Q: The target is cytochrome c oxidase subunit II from Candidatus Pacearchaeota, or possibly one domain of it: MGSSSDTNSNTKVITIDAKKFEFTPNMIKVKKGDNVKIVLNNEDFAHGISIPDFNVKGIDSVEFTADKTGTFQFRCPTICGSGHREMTGNLVVEE

The starting binder is an antibody Fv: VH: EVQLVESGGGLVQPGGSLRLSCAASGFTSGYDVDHWVRQAPGKGLEWVSAIGSYGGYAYYADSVKGRFTISRDNSKNTLYLQMNSLRAEDTAVYYCARIDLTTDNPIFGFAVWGQGTLVTVSS VL: DIQMTQSPSSLSASVGDRVTITCQASQDIYQELNWYQQKPGKAPKLLIYDSDKLATGVPSRFSGSGSGTDFTFTISSLQPEDIATYYCQQYFNTPYTFGQGTKVEIK

The predicted pose of the binder on its target:
Amino acid sequence: MGSSSDTNSNTKVITIDAKKFEFTPNMIKVKKGDNVKIVLNNEDFAHGISIPDFNVKGIDSVEFTADKTGTFQFRCPTICGSGHREMTGNLVVEE
Amino acid sequence: EVQLVESGGGLVQPGGSLRLSCAASGFTSGYDVDHWVRQAPGKGLEWVSAIGSYGGYAYYADSVKGRFTISRDNSKNTLYLQMNSLRAEDTAVYYCARIDLTTDNPIFGFAVWGQGTLVTVSS
Amino acid sequence: DIQMTQSPSSLSASVGDRVTITCQASQDIYQELNWYQQKPGKAPKLLIYDSDKLATGVPSRFSGSGSGTDFTFTISSLQPEDIATYYCQQYFNTPYTFGQGTKVEIK
């Protein structure tokens, strides 16, 4: 259900669908300085998300400030792949 | 709190088989990831195998791949290691260890260990 | 596979000494490294997780630092009960490899 409010917030909430072997979407773009909350919509199991370059990890969600620009990998930190850690995506922080 | 107890160790001849069990008691989050870690007499720790909290996804050290099978029975809160084609170099104390994941503050270290069960493969 | 190399293999120190153990990863593992203490005949005990975070109930004389490939474990003032073998362990990728261990003894 969509929001009916025109509330301006500095927290960008991003929902990612998670199932074994993939995040959807697997690329997320934010601005430097954004407060970001990534929320997993787990479709089959409880997956996690780790963004090592921001030293954050969580099972249902992660929250952090995008305080540096670049392209950073996010990945599932749990053992949930086919023998390889293939459940990954990219966080792009733009100016 | 959470306790892990291994069983099933013993003396077995090379080429033999043995099944280890690890029973968990106390609180469990349902997101646990279970591991087997072994230690040969007088040697360091060697990671052996892990199974994901969701079942069906198992990982093995190269030294045991194809010979050992990890499994989990969630209804009994029990972890298993089926060891086939045993070799003298498999002689070790086998520990089960758990990464107890919570949604708020996951710790990816082995915070809970059993006391170990000795497997001796005697040629 | 990610190889973990500890230095030294063993050391002797006096009560009250500062003890430093290093661990080097064969590739970047960020901060996904843990430290364990193992006393003879006992299961290992988690001391430090995520390179620098102290596990619950662990005395503050234990600390860790580092990221990437080079990691340090420190006992600020060695106590008699700290006689043990210490292991680093990466959890960045399977297999979750351990260092070979460092045996710490009192002179």

Where do they meet?

A: The site combines a hydrophobic patch (target F45, I59, P77 and I79) with the basic residues K20, K57, R75 and R85. VH covers the patch and reaches K20, while VL faces the other three charges and P52. Numbering is sequential along each chain, and residues without VH or VL belong to the target. Every structure and binding verdict here is computed, not measured.

Q: VL Y30 rests against target P52. What does VL Y30M do?

A: It is predicted to be harmful, so the starting design remains the current lead. The mutant has no reliable pose, but a flexible methionine may replace a ring poorly against proline.

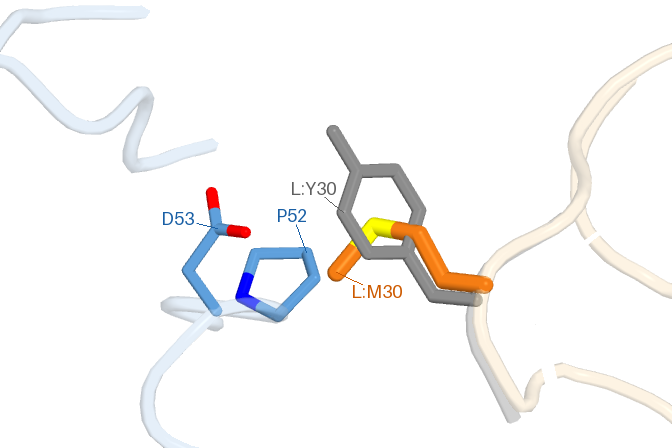
VL Y30M is overlaid on the earlier pose near target P52 and D53, with the old side chain gray, the new one orange and target residues blue. Each close-up shows one of several predicted models, with close polar atoms joined by dashes; the text goes by what most predictions agree on, which may be fewer bonds.

Q: VH P106 only grazes target K57, G58 and I59. How does VH P106A fare?

A: The prediction is that it is harmful. No dependable pose emerges; proline's rigidity may help shape CDR-H3, even where its contacts are light.

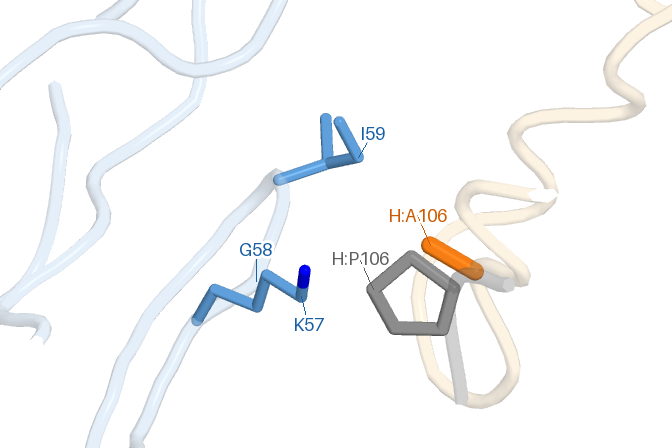
VH P106A is shown with target K57, G58 and I59.

Q: What about VH T102W + VL D50W? The threonine brushes target I59, and the aspartate forms a salt bridge with K57.

A: Together they are predicted to be harmful, and the binder's placement becomes uncertain. Losing the charge pair or adding two bulky rings could be responsible, but the edits cannot be judged separately.

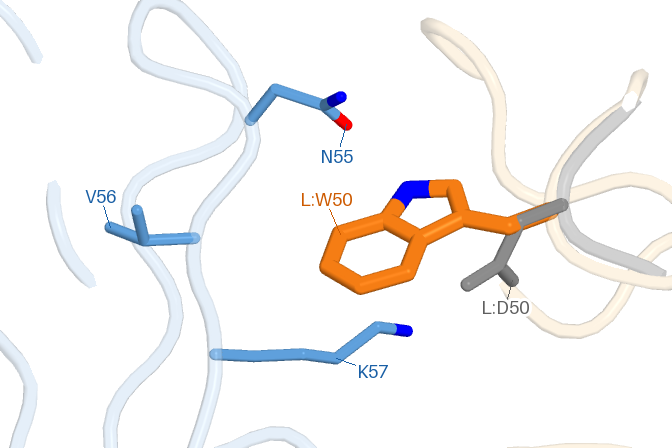
VL D50W appears beside target N55, V56 and K57.

Q: In CDR-L3, VL F92 lies against target R75 and hydrogen-bonds to it through the backbone. What happens with VL F92W?

A: This edit is predicted to be helpful, and the mutant becomes the current lead. Tryptophan keeps both interactions with R75 and also reaches P52. Its larger ring probably spans the two residues better.

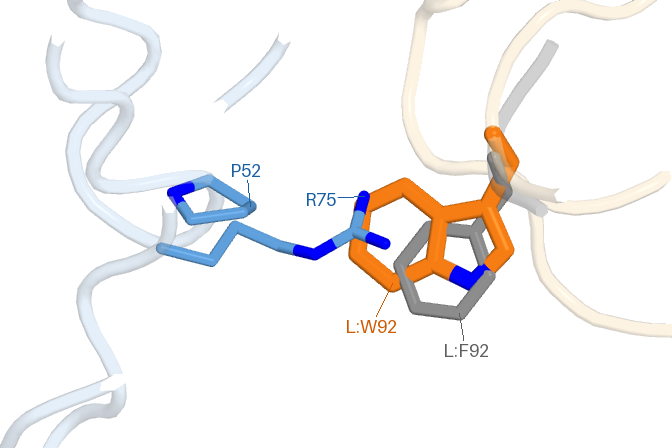
VL F92W is drawn with target P52 and R75.

Q: And VL Y30V, replacing the tyrosine that meets target P52?

A: It is predicted to be very harmful, with no trustworthy pose. Since methionine also does poorly here, hydrophobicity alone seems insufficient. Short, branched valine may supply even less of tyrosine's reach and flat surface.

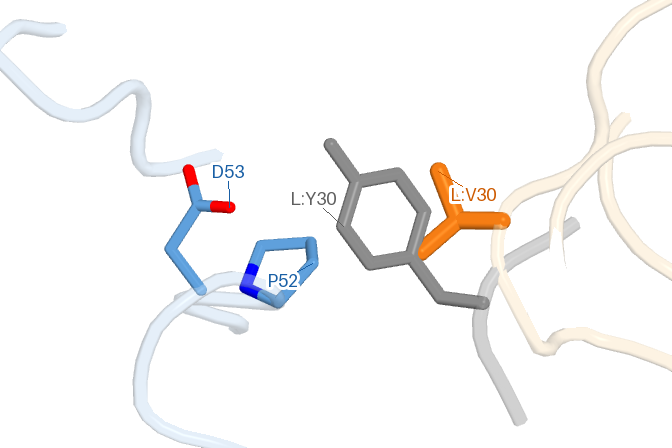
VL Y30V is shown near target P52 and D53.

Q: VH Y31 in CDR-H1 touches target A46. What comes of VH Y31R?

A: It is predicted to be harmless but no better, so it is not kept. Arginine retains A46 and adds contact with I59 and a salt bridge to D60. Other contacts appear elsewhere, including VH L101 against T78, so the contacts do not explain the unchanged result.

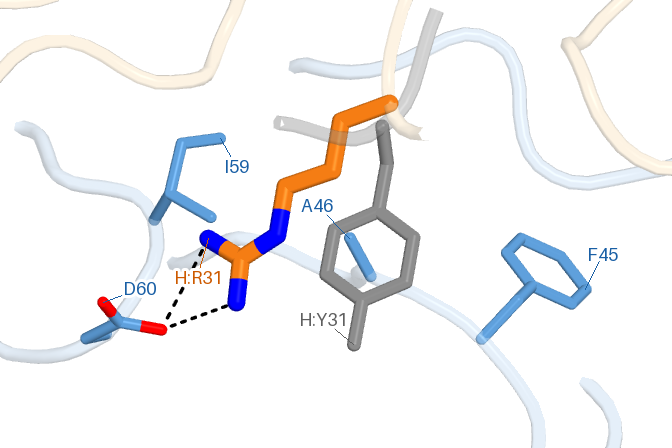
VH Y31R appears with target F45, A46, I59 and D60.

Q: VH V33 sits against target I79. How about VH V33L?

A: The edit comes out as harmless in the prediction, and the current lead stands. Leucine meets T78 instead, apparently trading one contact for a comparable one.

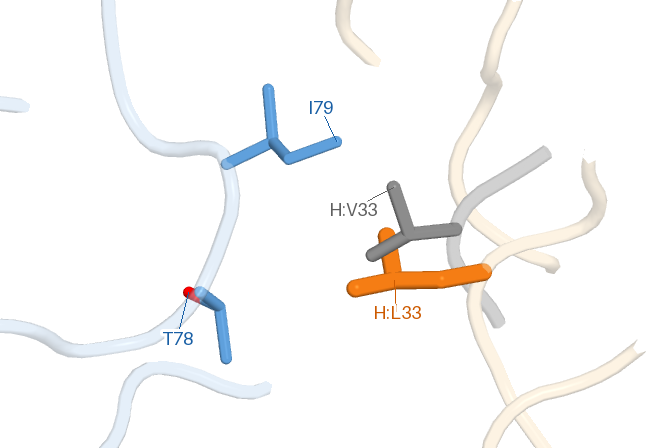
VH V33L is drawn beside target T78 and I79.

Q: In the current lead, VL N93 hydrogen-bonds to target R75. What does VL N93I change?

A: Little overall: it is predicted to be harmless and is not adopted. Isoleucine leans on R85, while VL E32 gains a salt bridge to K57. These gains may offset the lost hydrogen bond.

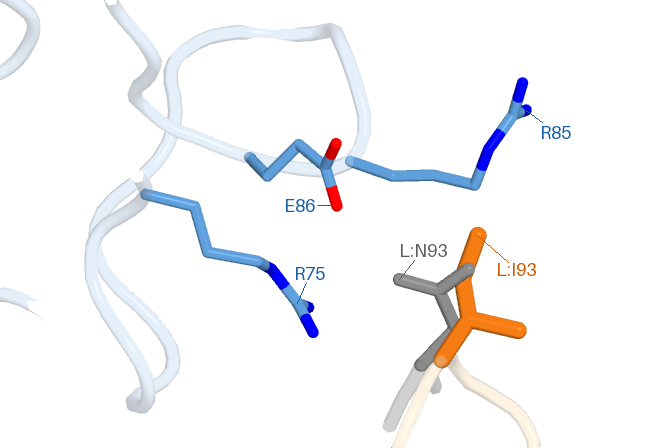
VL N93I is shown with target R75, R85 and E86.

Q: Consider VH Y54R + VH F108Y. The tyrosine skims target F45, while the phenylalanine nestles among K57, I59, P77 and T78.

A: That pair is predicted to be harmful. VH R54 touches A46 and VL T94 gains I79, but VH Y108 keeps only K57 and P77. The added hydroxyl may fit poorly, or arginine may be unwelcome near K20; neither edit is tested alone.

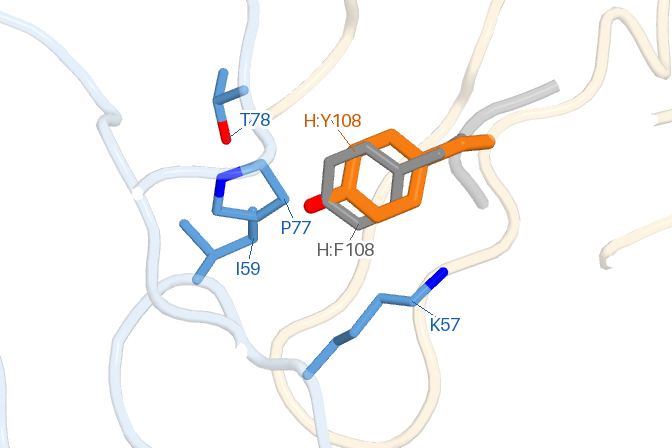
VH F108Y appears among target K57, I59, P77 and T78.

Q: VH G52 in CDR-H2 has no consistent target contact. Does VH G52A matter?

A: It is predicted to be harmless, leaving the current lead in place. The added methyl just brushes target I79, probably too lightly to contribute.

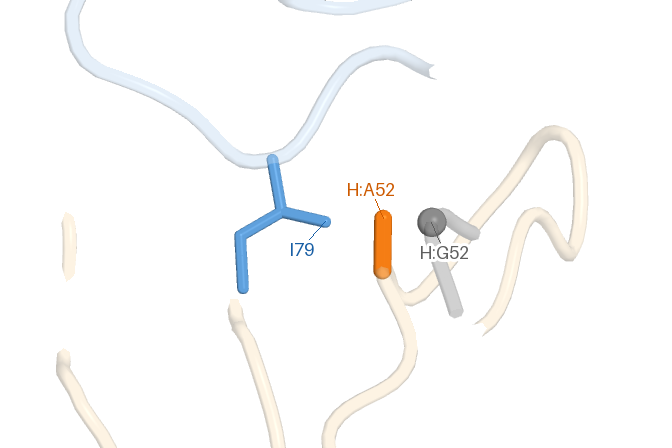
VH G52A is drawn near target I79.

Q: What of VH P106H + VL W92R? The proline now rests on target G58, and the tryptophan covers P52 and R75, with a backbone hydrogen bond to the latter.

A: The combination is predicted to be severely harmful and gives no credible pose. Arginine could be repelled by R75, and losing proline could loosen CDR-H3, but their shares are unknown.

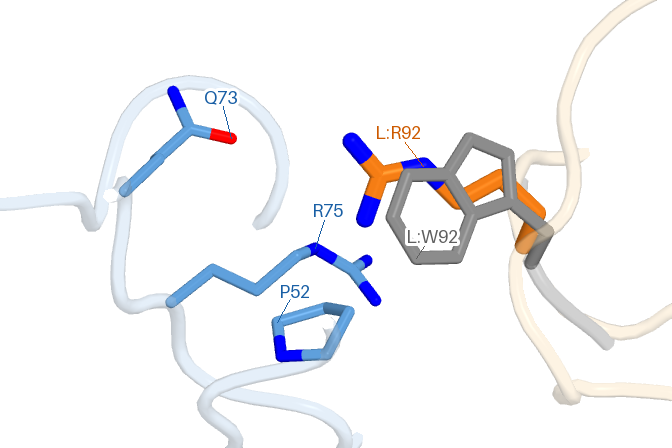
VL W92R is shown with target P52, Q73 and R75.

Q: VH Y54 hardly reaches target F45, and VL T94 has no stable partner on the target. How does VH Y54D + VL T94Y do?

A: This mutant is predicted to be helpful, and both edits join VL F92W in the current lead. VH D54 forms a salt bridge with K20 and contacts F45, VL Y94 settles against I79, and VL Y91 picks up K57. Charge pairing and added hydrophobic contact are both plausible causes, so the credit stays with the pair.

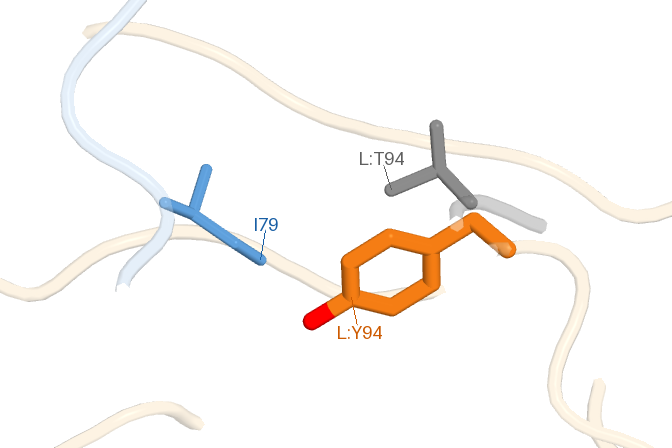
VL T94Y appears beside target I79.

Q: With VH D54 now engaging target K20 and F45, what does VH D54Q do?

A: It is predicted to be harmful, so aspartate stays. Glutamine hydrogen-bonds to the A46 backbone instead, and VH Y31 gains contacts with I59 and D60. These apparently cannot replace the salt bridge, which suggests that the negative charge matters.

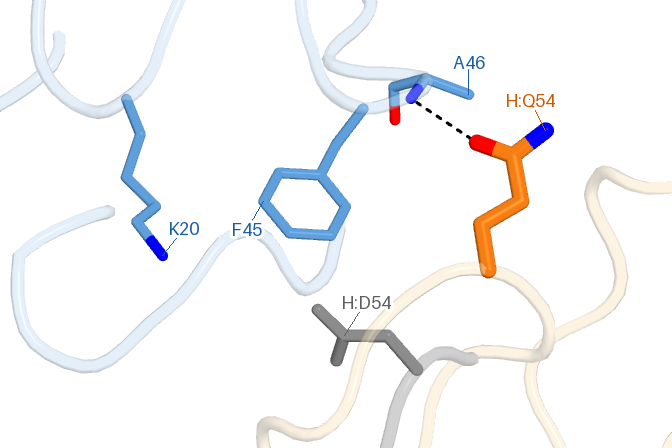
VH D54Q is drawn with target K20, F45 and A46.

Q: VL N93 now makes only glancing contact with target R75 and R85. What about VL N93D?

A: The edit is predicted to be helpful and enters the current lead. Aspartate forms a salt bridge with R85. It is about the size of asparagine, and isoleucine brings no gain in an earlier lead, so charge is the likely reason.

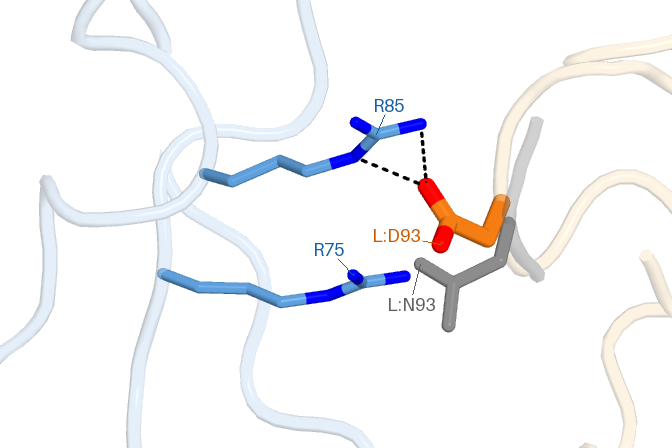
VL N93D is shown beside target R75 and R85.

Q: VH Y57 lies over target I79, G81 and S82, while VL Q31 touches and hydrogen-bonds to N55. How does VH Y57S + VL Q31R fare?

A: The prediction marks it as harmful. Serine hydrogen-bonds to K20 and the C80 backbone and sits against C80. Arginine still touches N55 but loses the hydrogen bond. That loss, extra positive charge near a basic surface, or the missing ring could each contribute.

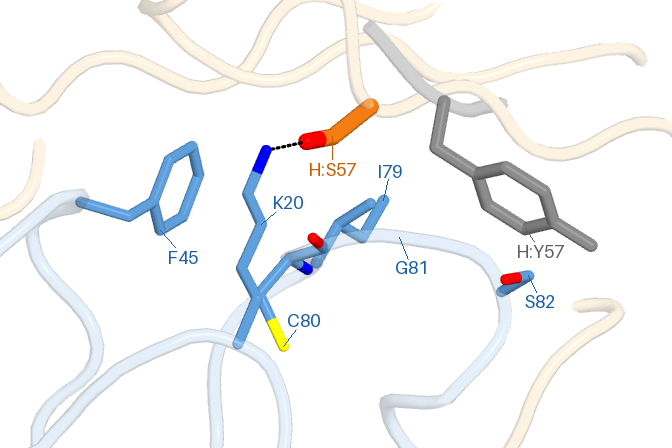
VH Y57S appears with target K20, F45, I79, C80, G81 and S82.

Q: Suppose the pair is VH Y57S + VH Y59G, which also removes a ring touching target I79, H84 and R85.

A: That is predicted to be harmless, though it is not carried forward. Serine again bonds to K20 and the C80 backbone and also meets F45, while glycine scarcely reaches I79. VL D93 and VL Y94 gain packing against R85, but VL loses polar links to N55, K57 and R75. Gains and losses may cancel. The result casts suspicion on VL Q31R in the previous mutant, without isolating it.

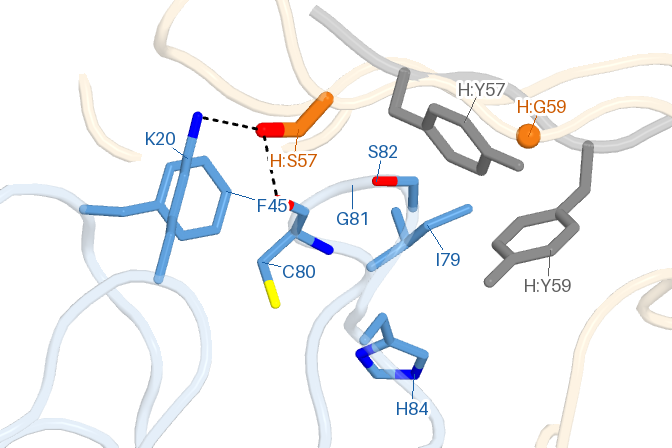
VH Y57S + VH Y59G is drawn with target residues including K20, F45, I79, C80 and H84.

Q: And VH Y31F, where the tyrosine contacts target A46?

A: It is predicted to be harmless, and the current lead is unchanged. Phenylalanine keeps the A46 contact, although VL Q31 loses its hydrogen bond to N55. With arginine also tolerated, this position seems permissive.

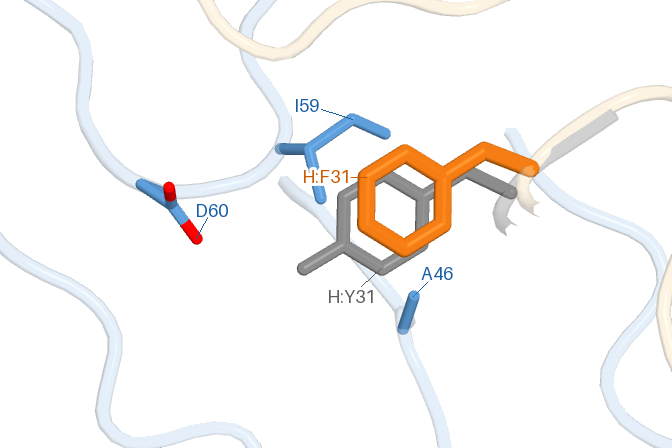
VH Y31F is shown near target A46, I59 and D60.

Q: Which design is best overall?

A: The one carrying VH Y54D + VL F92W + VL N93D + VL T94Y. It is predicted to be far better than the start, with moderate confidence in its modelled interface. Its sequence is: VH: EVQLVESGGGLVQPGGSLRLSCAASGFTSGYDVDHWVRQAPGKGLEWVSAIGSDGGYAYYADSVKGRFTISRDNSKNTLYLQMNSLRAEDTAVYYCARIDLTTDNPIFGFAVWGQGTLVTVSS VL: DIQMTQSPSSLSASVGDRVTITCQASQDIYQELNWYQQKPGKAPKLLIYDSDKLATGVPSRFSGSGSGTDFTFTISSLQPEDIATYYCQQYWDYPYTFGQGTKVEIK

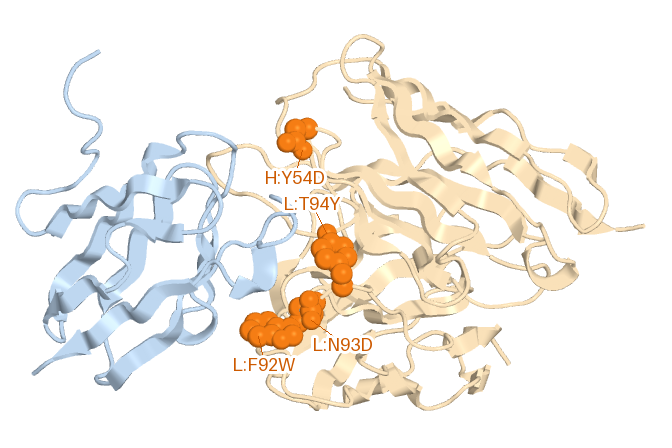
The whole complex shows the target in pale blue, the binder in pale orange and the side chains changed from the start as orange spheres.

Q: What does this target want from a binder?

A: The predictions favor acidic side chains facing its basic ones: VH D54 at K20, VL D93 at R85, VL D50 at K57, and VL E32 between K57 and R75. They also favor broad aromatic rings, with VL Y30 on P52 and VL W92 across P52 and R75. VL Y94 on I79 and VH F108 on K57 and P77 fit that pattern, though their evidence comes from paired edits. Proline is favored at VH 106, perhaps for loop shape.

They disfavor smaller aliphatic residues at VL 30 and glutamine in place of VH D54. Arginine at VH 54, VL 31 or VL 92 also looks risky, although each appears only alongside another edit. VH 31, VH 33 and VH 52 tolerate the edits tried, and VH Y57 and VH Y59 can give way together to serine and glycine, but none of these changes improves predicted binding.